# Fitting a minibinder to an acidic and oily surface

How can one small protein cover oily side chains while satisfying the charges right beside them? The target, an anti-sigma factor from an Actinomycetota bacterium, poses this problem at a mostly helical site where aspartates and glutamates border phenylalanines and isoleucines. Burying the hydrophobic groups is favorable, but stripping water from a carboxylate is costly unless a polar partner takes its place.

Target sequence: MEETENQIHVELPVKKEYARLLRLIVSGVASRMNFDLDGVDDLKIAVEEAYLMAMRGKVNSPLKTSFDMMADRLQITFQGTTRSQAGTEDQKENFGNFILDAVVDEMEINQSNTDFNVRMVKYL

Starting minibinder, 65 residues: RRRRSRRRRRQIRKIIKLLKKYVSAKTRRILEPLLDALDSAGDDEEVMRAIFRRVVRIYRDFFFN

The predicted pose of the binder on its target:
């Protein structure tokens, strides 16, 4: 596994109160990368939504997150494990897709009976 | 940048229309003017972003509060 000096990893419990912490973290990361105010706001909305998707999917604690600060973009990944059935029959999950598509430039959402993975990219 | 703005407007519209299926009549009366305002906003990014924030708040209050 290759180390990178421009990557921040955060592991968090999957509990409602920690969504606000992720919002603060991404604000700091995005501001350091010189995203404008609107871009920072979009990224805050994005991480809150991805975290809520993890909660809806009953993802096990901890949720693993990474912030990959690249020259022209920020890549954020959420990874966790889950215990079956969650999210596969719930049409309400479409809200998350619509919200993320509105605020990030690229997204990939993979949610199975055992795994939760969300990848988000926003260009400067 | 106009492509991103148009994509954002489309997704906000989808969110509003989907929310109207789940929320009370009181909340629908709040959403209808927002949809009209979105359609009237044109290229005003500040207005569009304000509408988006209100829609996301309504969505989160309904499903997570």
């Amino acid at each position: 596994m290759e180390e990178t000096e421009n990557q921040i990893h955060v592991e968090l419990p999957v509990k409602k109160e920690y969504a606000r912490l992720l919002r603060l973290i991404v604000s700091g990361v995005a501001s350091r990368m010189n995203f404008d105010l609107d871009g920072v706001d979009d990224l805050k909305i994005a991480v809150e939504e991805a975290y809520l998707m993890a909660m809806r999917g009953k993802v096990n604690s901890p949720l693993k997150t990474s912030f990959d600060m690249m020259a022209d973009r920020l890549q954020i990944t959420f990874q966790g494990t889950t215990r079956s059935q969650a999210g596969t029959e719930d049409q309400k999950e479409n809200f998350g897709n619509f919200i993320l598509d509105a605020v990030v430039d690229e997204m990939e959402i993979n949610q199975s009976n055992t795994d939760f993975n969300v990848r988000m990219v926003k260009y400067l | 940048r106009r492509r991103r703005s148009r994509r954002r407007r489309r997704q906000i519209r989808k969110i509003i229309k989907l929310l109207k299926k789940y929320v009370s009549a009181k909340t629908r009366r709040i959403l209808e003017p927002l949809l009209d305002a979105l359609d009237s906003a044109g290229d005003d990014e500040e207005v569009m972003r304000a509408i988006f924030r209100r829609v996301v708040r309504i969505y989160r209050d309904f499903f997570f509060n």

All structures and binding outcomes here are computed predictions, with no experiment behind them. Each design is made from the best one so far, called the baseline, and compared with it. The binder meets the target through its first and third helices.

## The third helix and its partners

Q: Binder Leu19, Tyr59 and Phe63 all touch target Phe95. Tyr59 also rests on target Ile99 and hydrogen-bonds to Glu49 and Arg56, while Phe63 reaches target Lys92. What does L19A+Y59I+F63D do?

A: The modelled interaction gets much weaker. Ala19 and Ile59 still touch target Phe95, but the tyrosine's hydrogen bonds are gone and Asp63 finds no lasting partner. Thinner hydrophobic cover probably contributes, though no single edit can be blamed.

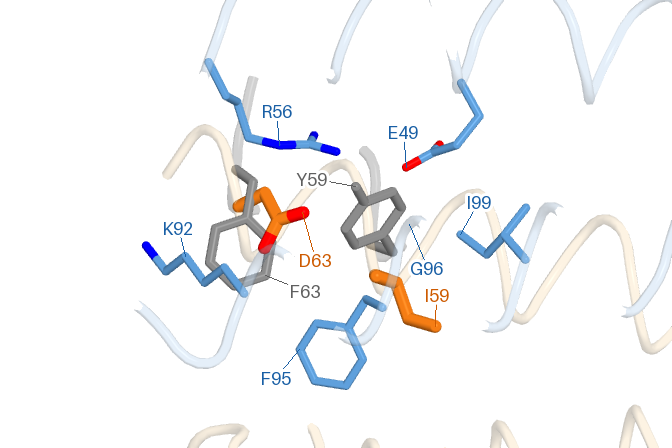
Y59I and F63D near target Glu49, Arg56, Lys92 and Phe95, with old side chains gray, new ones orange and target residues blue. Throughout, dashed lines are the polar contacts of just the one model drawn; the description keeps to bonds found in a majority of the models.

Q: What if Y59H alone replaces the tyrosine that links target Glu49, Arg56, Phe95 and Ile99?

A: Predicted affinity decreases. His59 keeps the packing and the bond to target Glu49, and even adds Leu52, but loses the bond to Arg56. Tyrosine's longer reach may be what lets it serve both polar partners.

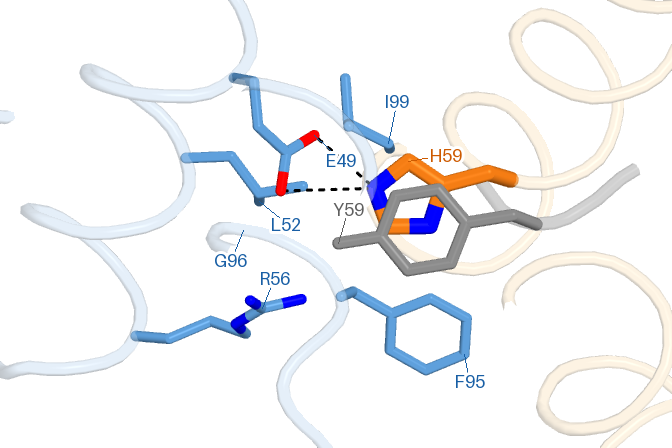
Y59H among target Glu49, Leu52, Arg56, Phe95 and Ile99.

Q: Binder Arg60 forms salt bridges with target Glu48 and Glu49, lies against Leu52 and hydrogen-bonds to the Ile45 backbone. How does R60E fare?

A: It scores far below the baseline. Glu60 makes none of those contacts and sits near target Glu48, so attraction has likely turned into repulsion.

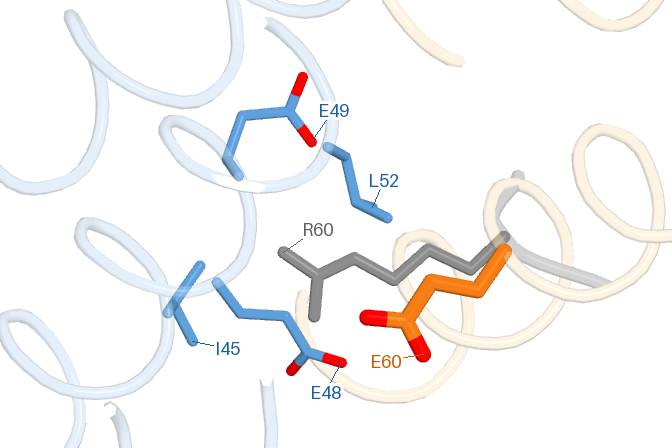
R60E beside target Ile45, Glu48, Glu49 and Leu52.

Q: Binder Phe52 nestles against target Ile45, Ala102 and Val103. What follows from F52H?

A: Predicted affinity is far lower. The binder cannot be placed reliably, so its new contacts are unknown. A smaller, polar ring presumably suits this hydrophobic patch poorly.

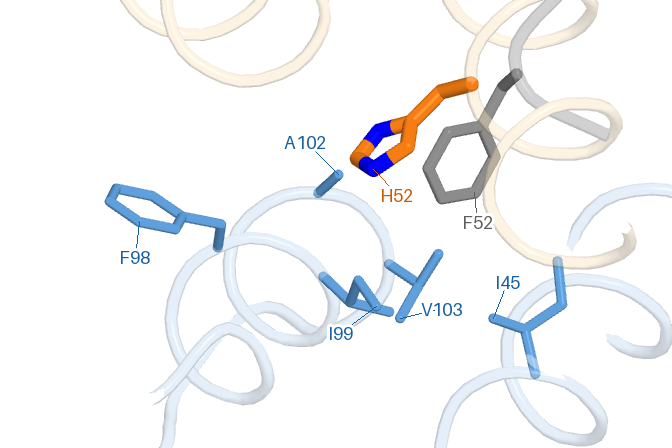
F52H with target Ile45, Ile99, Ala102 and Val103.

## Around the target's aspartates

Q: Binder Arg3, near the start of the first helix, has no lasting contact with the target. Does R3P matter?

A: Predicted affinity is essentially unchanged, and the edit is not kept. Pro3 has no steady partner either. Proline often disrupts helices, but is probably tolerated so close to the beginning of one.

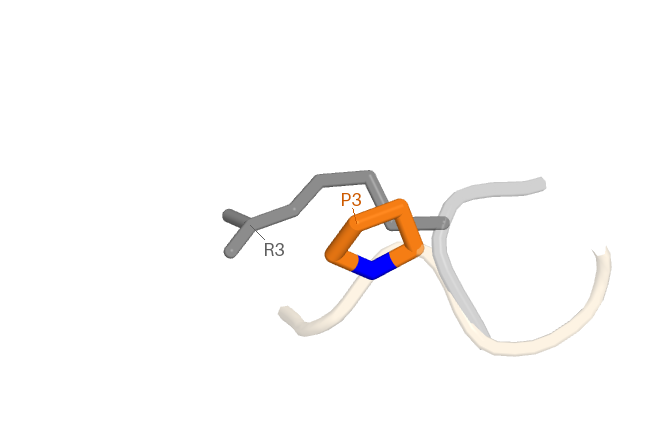
R3P, with no target residue near enough to be drawn.

Q: Binder Arg7 leans on target Asp101. What happens with R7L?

A: The modelled interaction gets weaker. Leu7 touches target Ala102 and the binder shifts, so that its Arg4 and Arg8 lose their salt bridges to target Asp105 and Asp42. The cost may come from this rearrangement, despite a new bridge from binder Arg53 to target Asp38.

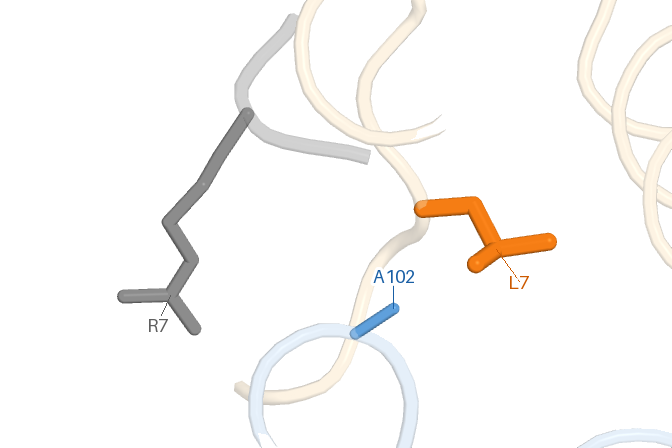
R7L near target Ala102, with the old binder laid onto the new pose.

Q: Binder Arg53 makes a salt bridge with target Asp41. What does R53H do?

A: Predicted affinity increases, and this design becomes the baseline. His53 hydrogen-bonds to target Asp41 and also rests against Ile45. A compact polar ring seems to suit this border, where one side chain can serve both an acid and a hydrophobic neighbor.

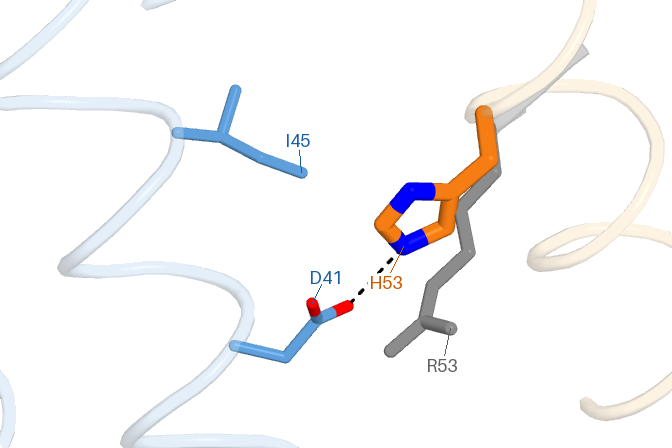
R53H beside target Asp41 and Ile45.

Q: Binder Arg8 pairs with target Asp42, hydrogen-bonds to the Ala102 backbone and lies near Lys122. How does R8M compare?

A: It scores above the baseline and is carried forward with His53. Met8 gives up the polar bonds and lies against target Ala102, while binder Val56 gains contact with target Ile99. Nonpolar packing and relief from the like charge of target Lys122 plausibly outweigh the lost bonds.

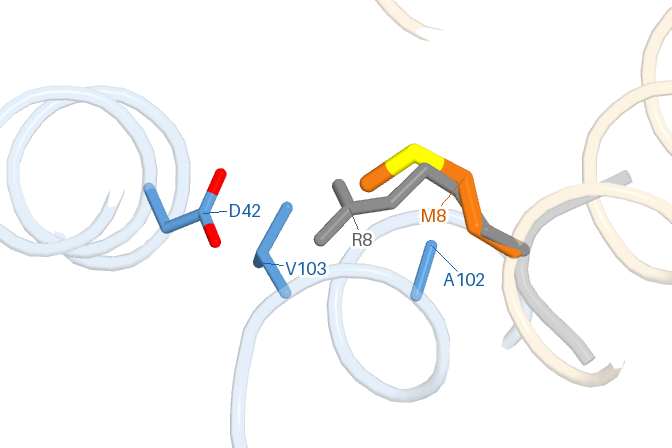
R8M near target Asp42, Ala102 and Val103.

Q: Binder Arg7 touches target Asp101, Met8 touches target Ala102, and His53 meets target Asp41 and Ile45. What comes of R7H+M8Y+H53K?

A: Predicted affinity decreases sharply. His7 and Tyr8 keep the same partners. Lys53 pairs with target Asp41 but leaves Ile45, and binder Arg49 loses its own bridge to that aspartate. These losses may matter, but the three edits cannot be separated.

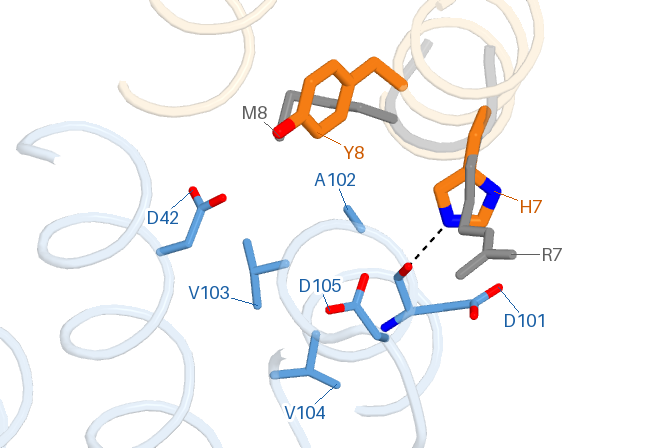
R7H and M8Y with target Asp42, Asp101, Ala102 and Asp105.

Q: Binder Lys14 lies against target Phe98. What is the effect of K14N?

A: The design scores level with the baseline, and Lys14 stays. Asn14 touches the same ring, suggesting that this contact needs neither lysine's charge nor its length.

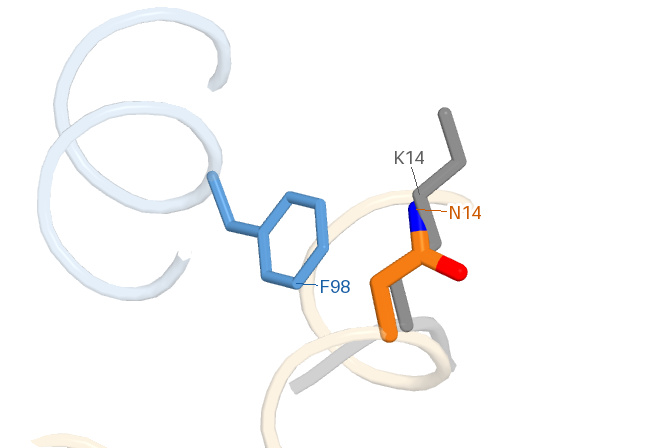
K14N beside target Phe98.

Q: Binder Met8 rests on target Ala102. What does M8L change?

A: Predicted affinity is lower. Leu8 only grazes target Ala102, and binder Arg4 loses its bridge to target Asp105. Being hydrophobic is apparently not enough here: unbranched, flexible methionine may reach a surface that leucine cannot.

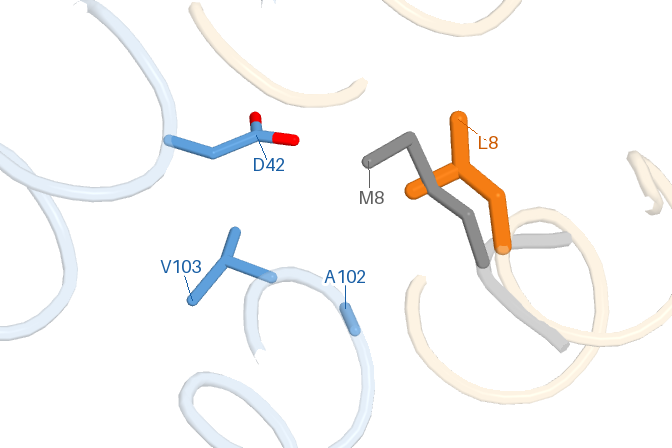
M8L near target Asp42, Ala102 and Val103.

## The acidic helix and the neighboring hydrophobic patch

Q: Binder Arg60 still bridges target Glu48 and Glu49, with further contacts to Leu52 and the Ile45 backbone. How does R60H fare?

A: The modelled interaction gets far weaker. His60 retains the packing and hydrogen-bonds to target Glu49, but the salt bridges and backbone bond disappear. Together with R60E, this suggests that the position needs a long, positive side chain, and that mostly neutral histidine cannot stand in.

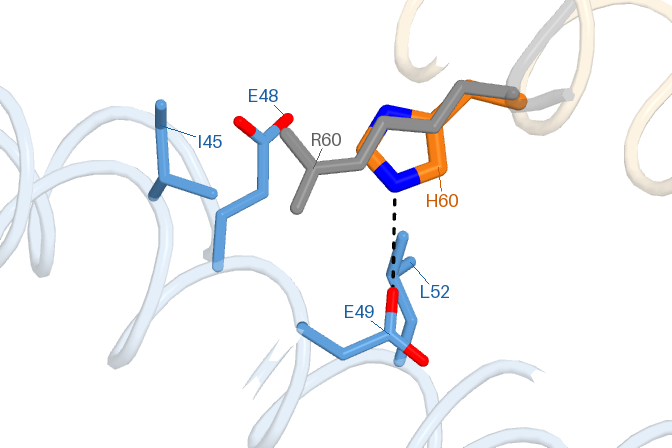
R60H beside target Ile45, Glu48, Glu49 and Leu52.

Q: Binder Arg49 pairs with target Asp38, Asp41 and Asp42. Binder Phe63 touches target Lys92 and Phe95, and Phe64 meets target Lys16, Leu52 and Arg56. What does R49Y+F63L+F64L do?

A: This design scores far below the baseline. Tyr49 touches target Asp38 and hydrogen-bonds to Asp42, but forms no salt bridges. Leu63 moves to target Arg56, and Leu64 has no stable contact. Lost charge pairing and lost aromatic packing could both contribute.

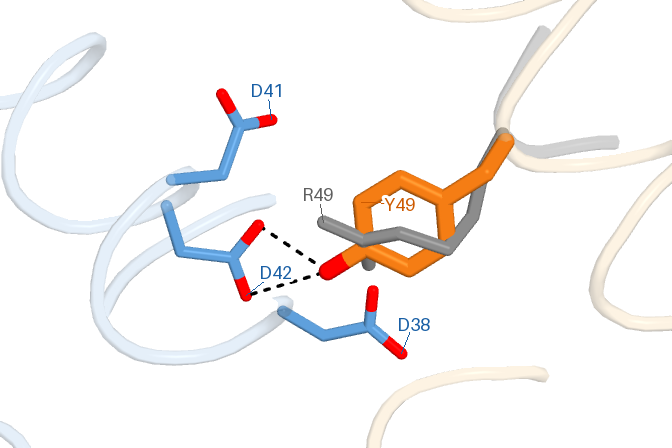
R49Y facing target Asp38, Asp41 and Asp42.

Q: Binder Gln11 touches target Phe98 and Ala102 and hydrogen-bonds to Asp101. Binder Asp36, in the second helix, has no steady target partner, and Val56 touches target Ile99. What about Q11N+D36A+V56L?

A: The modelled interaction gets stronger, and all three edits enter the baseline. Asn11 keeps the glutamine's contacts, Ala36 remains unengaged, and Leu56 spans target Ile45 and Ile99. Binder Arg60 loses its bridge to target Glu49 and its bond to the Ile45 backbone. Fuller hydrophobic packing is a plausible reason for the gain, but no design isolates it.

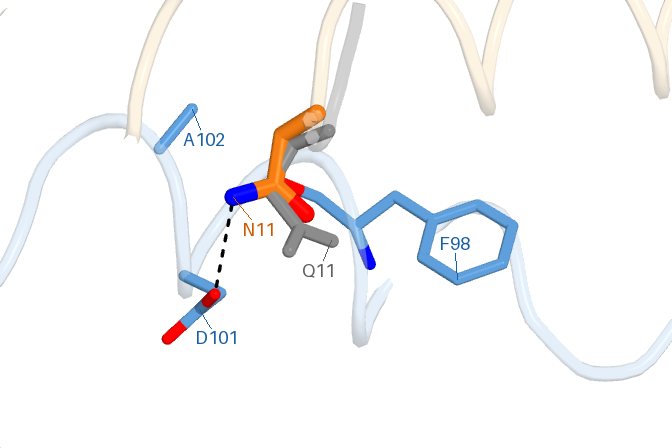
Q11N with target Phe98, Asp101 and Ala102.

Q: In this baseline, binder Tyr22 touches target Phe95, Arg49 holds target Asp38, Asp41 and Asp42, and Phe64 lies on target Leu52 and Met55. Where does Y22N+R49K+F64V land?

A: Predicted affinity is much lower. Asn22 merely brushes target Gln91, Lys49 bridges target Asp41 and Asp42 but misses Asp38, and Val64 makes no lasting contact. Each position gives something up, so the cost may be shared.

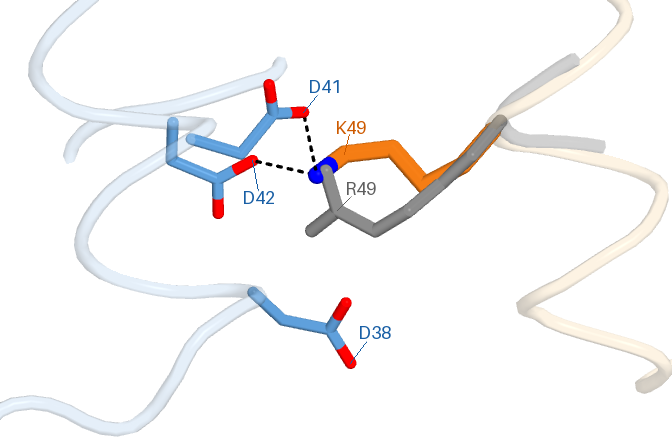
R49K facing target Asp38, Asp41 and Asp42.

Q: Binder Leu18 touches target Asn94, Phe95 and Phe98, Arg49 holds the target's aspartate cluster, and Leu56 meets target Ile45 and Ile99. What results from L18F+R49K+L56M?

A: Predicted affinity decreases steeply. The binder shifts, with Phe18 against target Glu93 and Phe95 and Lys49 bridging only target Asp42. Met56 keeps both isoleucines, while binder Arg60 approaches the like charge of target Arg23. Lysine may span the cluster less well than arginine's broad tip, though R49K is never tested alone.

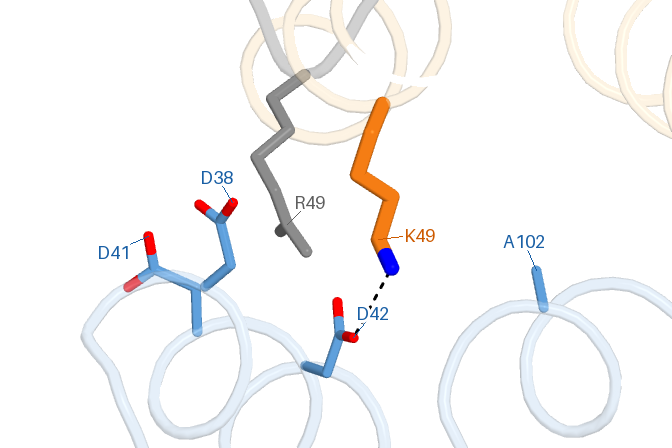
R49K with target Asp38, Asp41, Asp42 and Ala102.

Q: With binder Leu56 resting on target Ile45 and Ile99, what does L56Y do by itself?

A: It scores far below the baseline. Tyr56 keeps both contacts and adds a hydrogen bond to target Glu48, yet binder Asn11 loses target Ala102 and binder Arg49 loses its bridge to target Asp41. The ring is probably too bulky, unsettling contacts elsewhere.

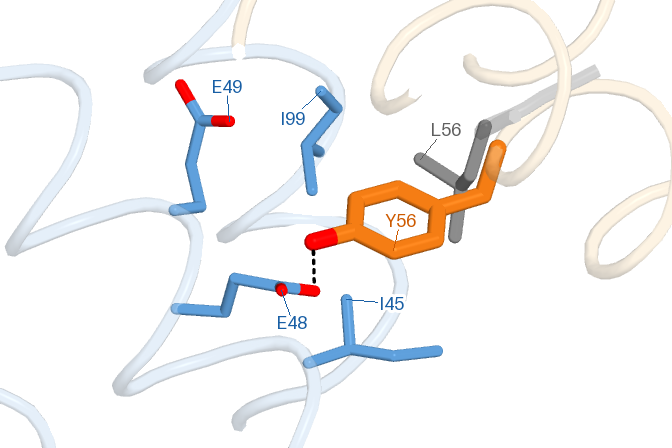
L56Y among target Ile45, Glu48, Glu49 and Ile99.

## The aromatic rings around target Phe95

Q: Binder Tyr22 lies against target Phe95. What happens when Y22F removes its hydroxyl?

A: Predicted affinity holds about steady, and Tyr22 is retained. Phe22 touches target Phe95 and Lys92, so the hydroxyl appears to contribute little.

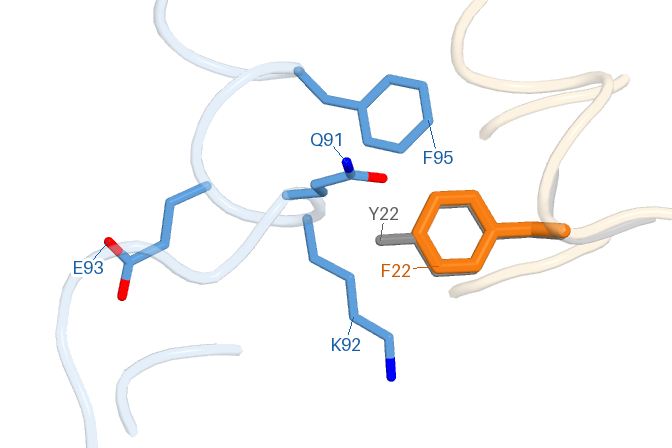
Y22F near target Gln91, Lys92, Glu93 and Phe95.

Q: Binder Phe52 sits on target Ile45, Ala102 and Val103, Tyr59 bonds to target Glu49 and Arg56, and Phe63 touches target Phe95. How does F52Y+Y59W+F63V compare?

A: The modelled interaction gets much weaker. Tyr52 hydrogen-bonds to the target's Ile99 backbone but loses Val103. Trp59 keeps the bond to target Glu49 but only leans on Arg56, and Val63 trades target Phe95 for Arg56. The altered shapes likely fit less closely, although each edit's share is unknown.

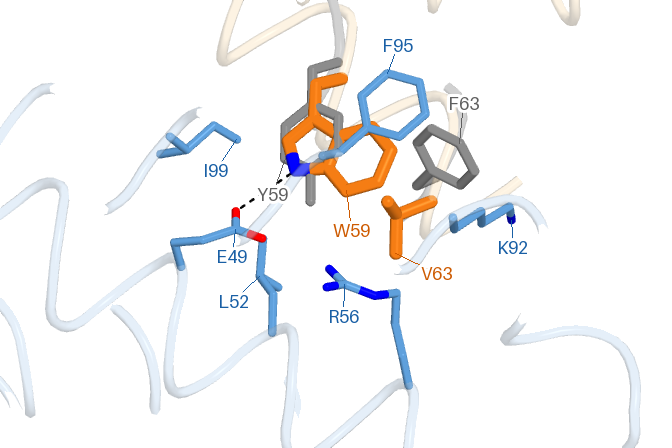
Y59W and F63V with target Glu49, Leu52, Arg56, Phe95 and Ile99.

## What the interface asks of a binder

The best design carries R8M+Q11N+D36A+R53H+V56L. Its predicted affinity is far higher than that of the starting design, and its interface is modelled with confidence.

Final sequence: RRRRSRRMRRNIRKIIKLLKKYVSAKTRRILEPLLAALDSAGDDEEVMRAIFHRVLRIYRDFFFN

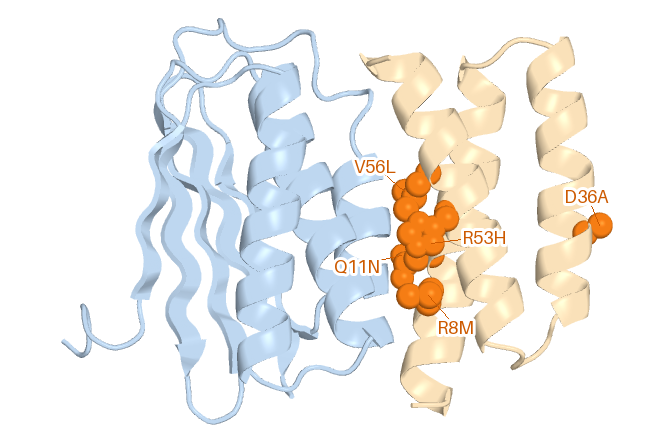
The final complex, with the target pale blue, the binder pale orange and side chains that differ from the start shown as orange spheres.

The predictions favor a closely fitted hydrophobic center. That means phenylalanine at binder position 52, against target Ile45, Ala102 and Val103, and a medium aliphatic side chain such as leucine at 56. Binder Tyr59 covers target Phe95 and Ile99 while bonding to Glu49 and Arg56. Binder Ile15, Leu18, Leu19, Phe63 and Phe64 extend the cover, though none is tested alone.

Positive charge is favored at particular places: binder Arg60 beside target Glu48 and, judging only from combined edits, binder Arg49 across target Asp38, Asp41 and Asp42. Where an acid borders hydrophobic surface, the predictions prefer methionine at binder position 8 and histidine at 53 to the original arginines, even at the price of a salt bridge. Binder positions 3, 14 and 22 tolerate the edits tried.

The predictions disfavor a polar ring at binder position 52, a bulky ring at 56, histidine at 59, loss of positive charge at 60, and leucine at 7 or 8. They favor side chains that match the local chemistry while leaving their neighbors' contacts largely in place.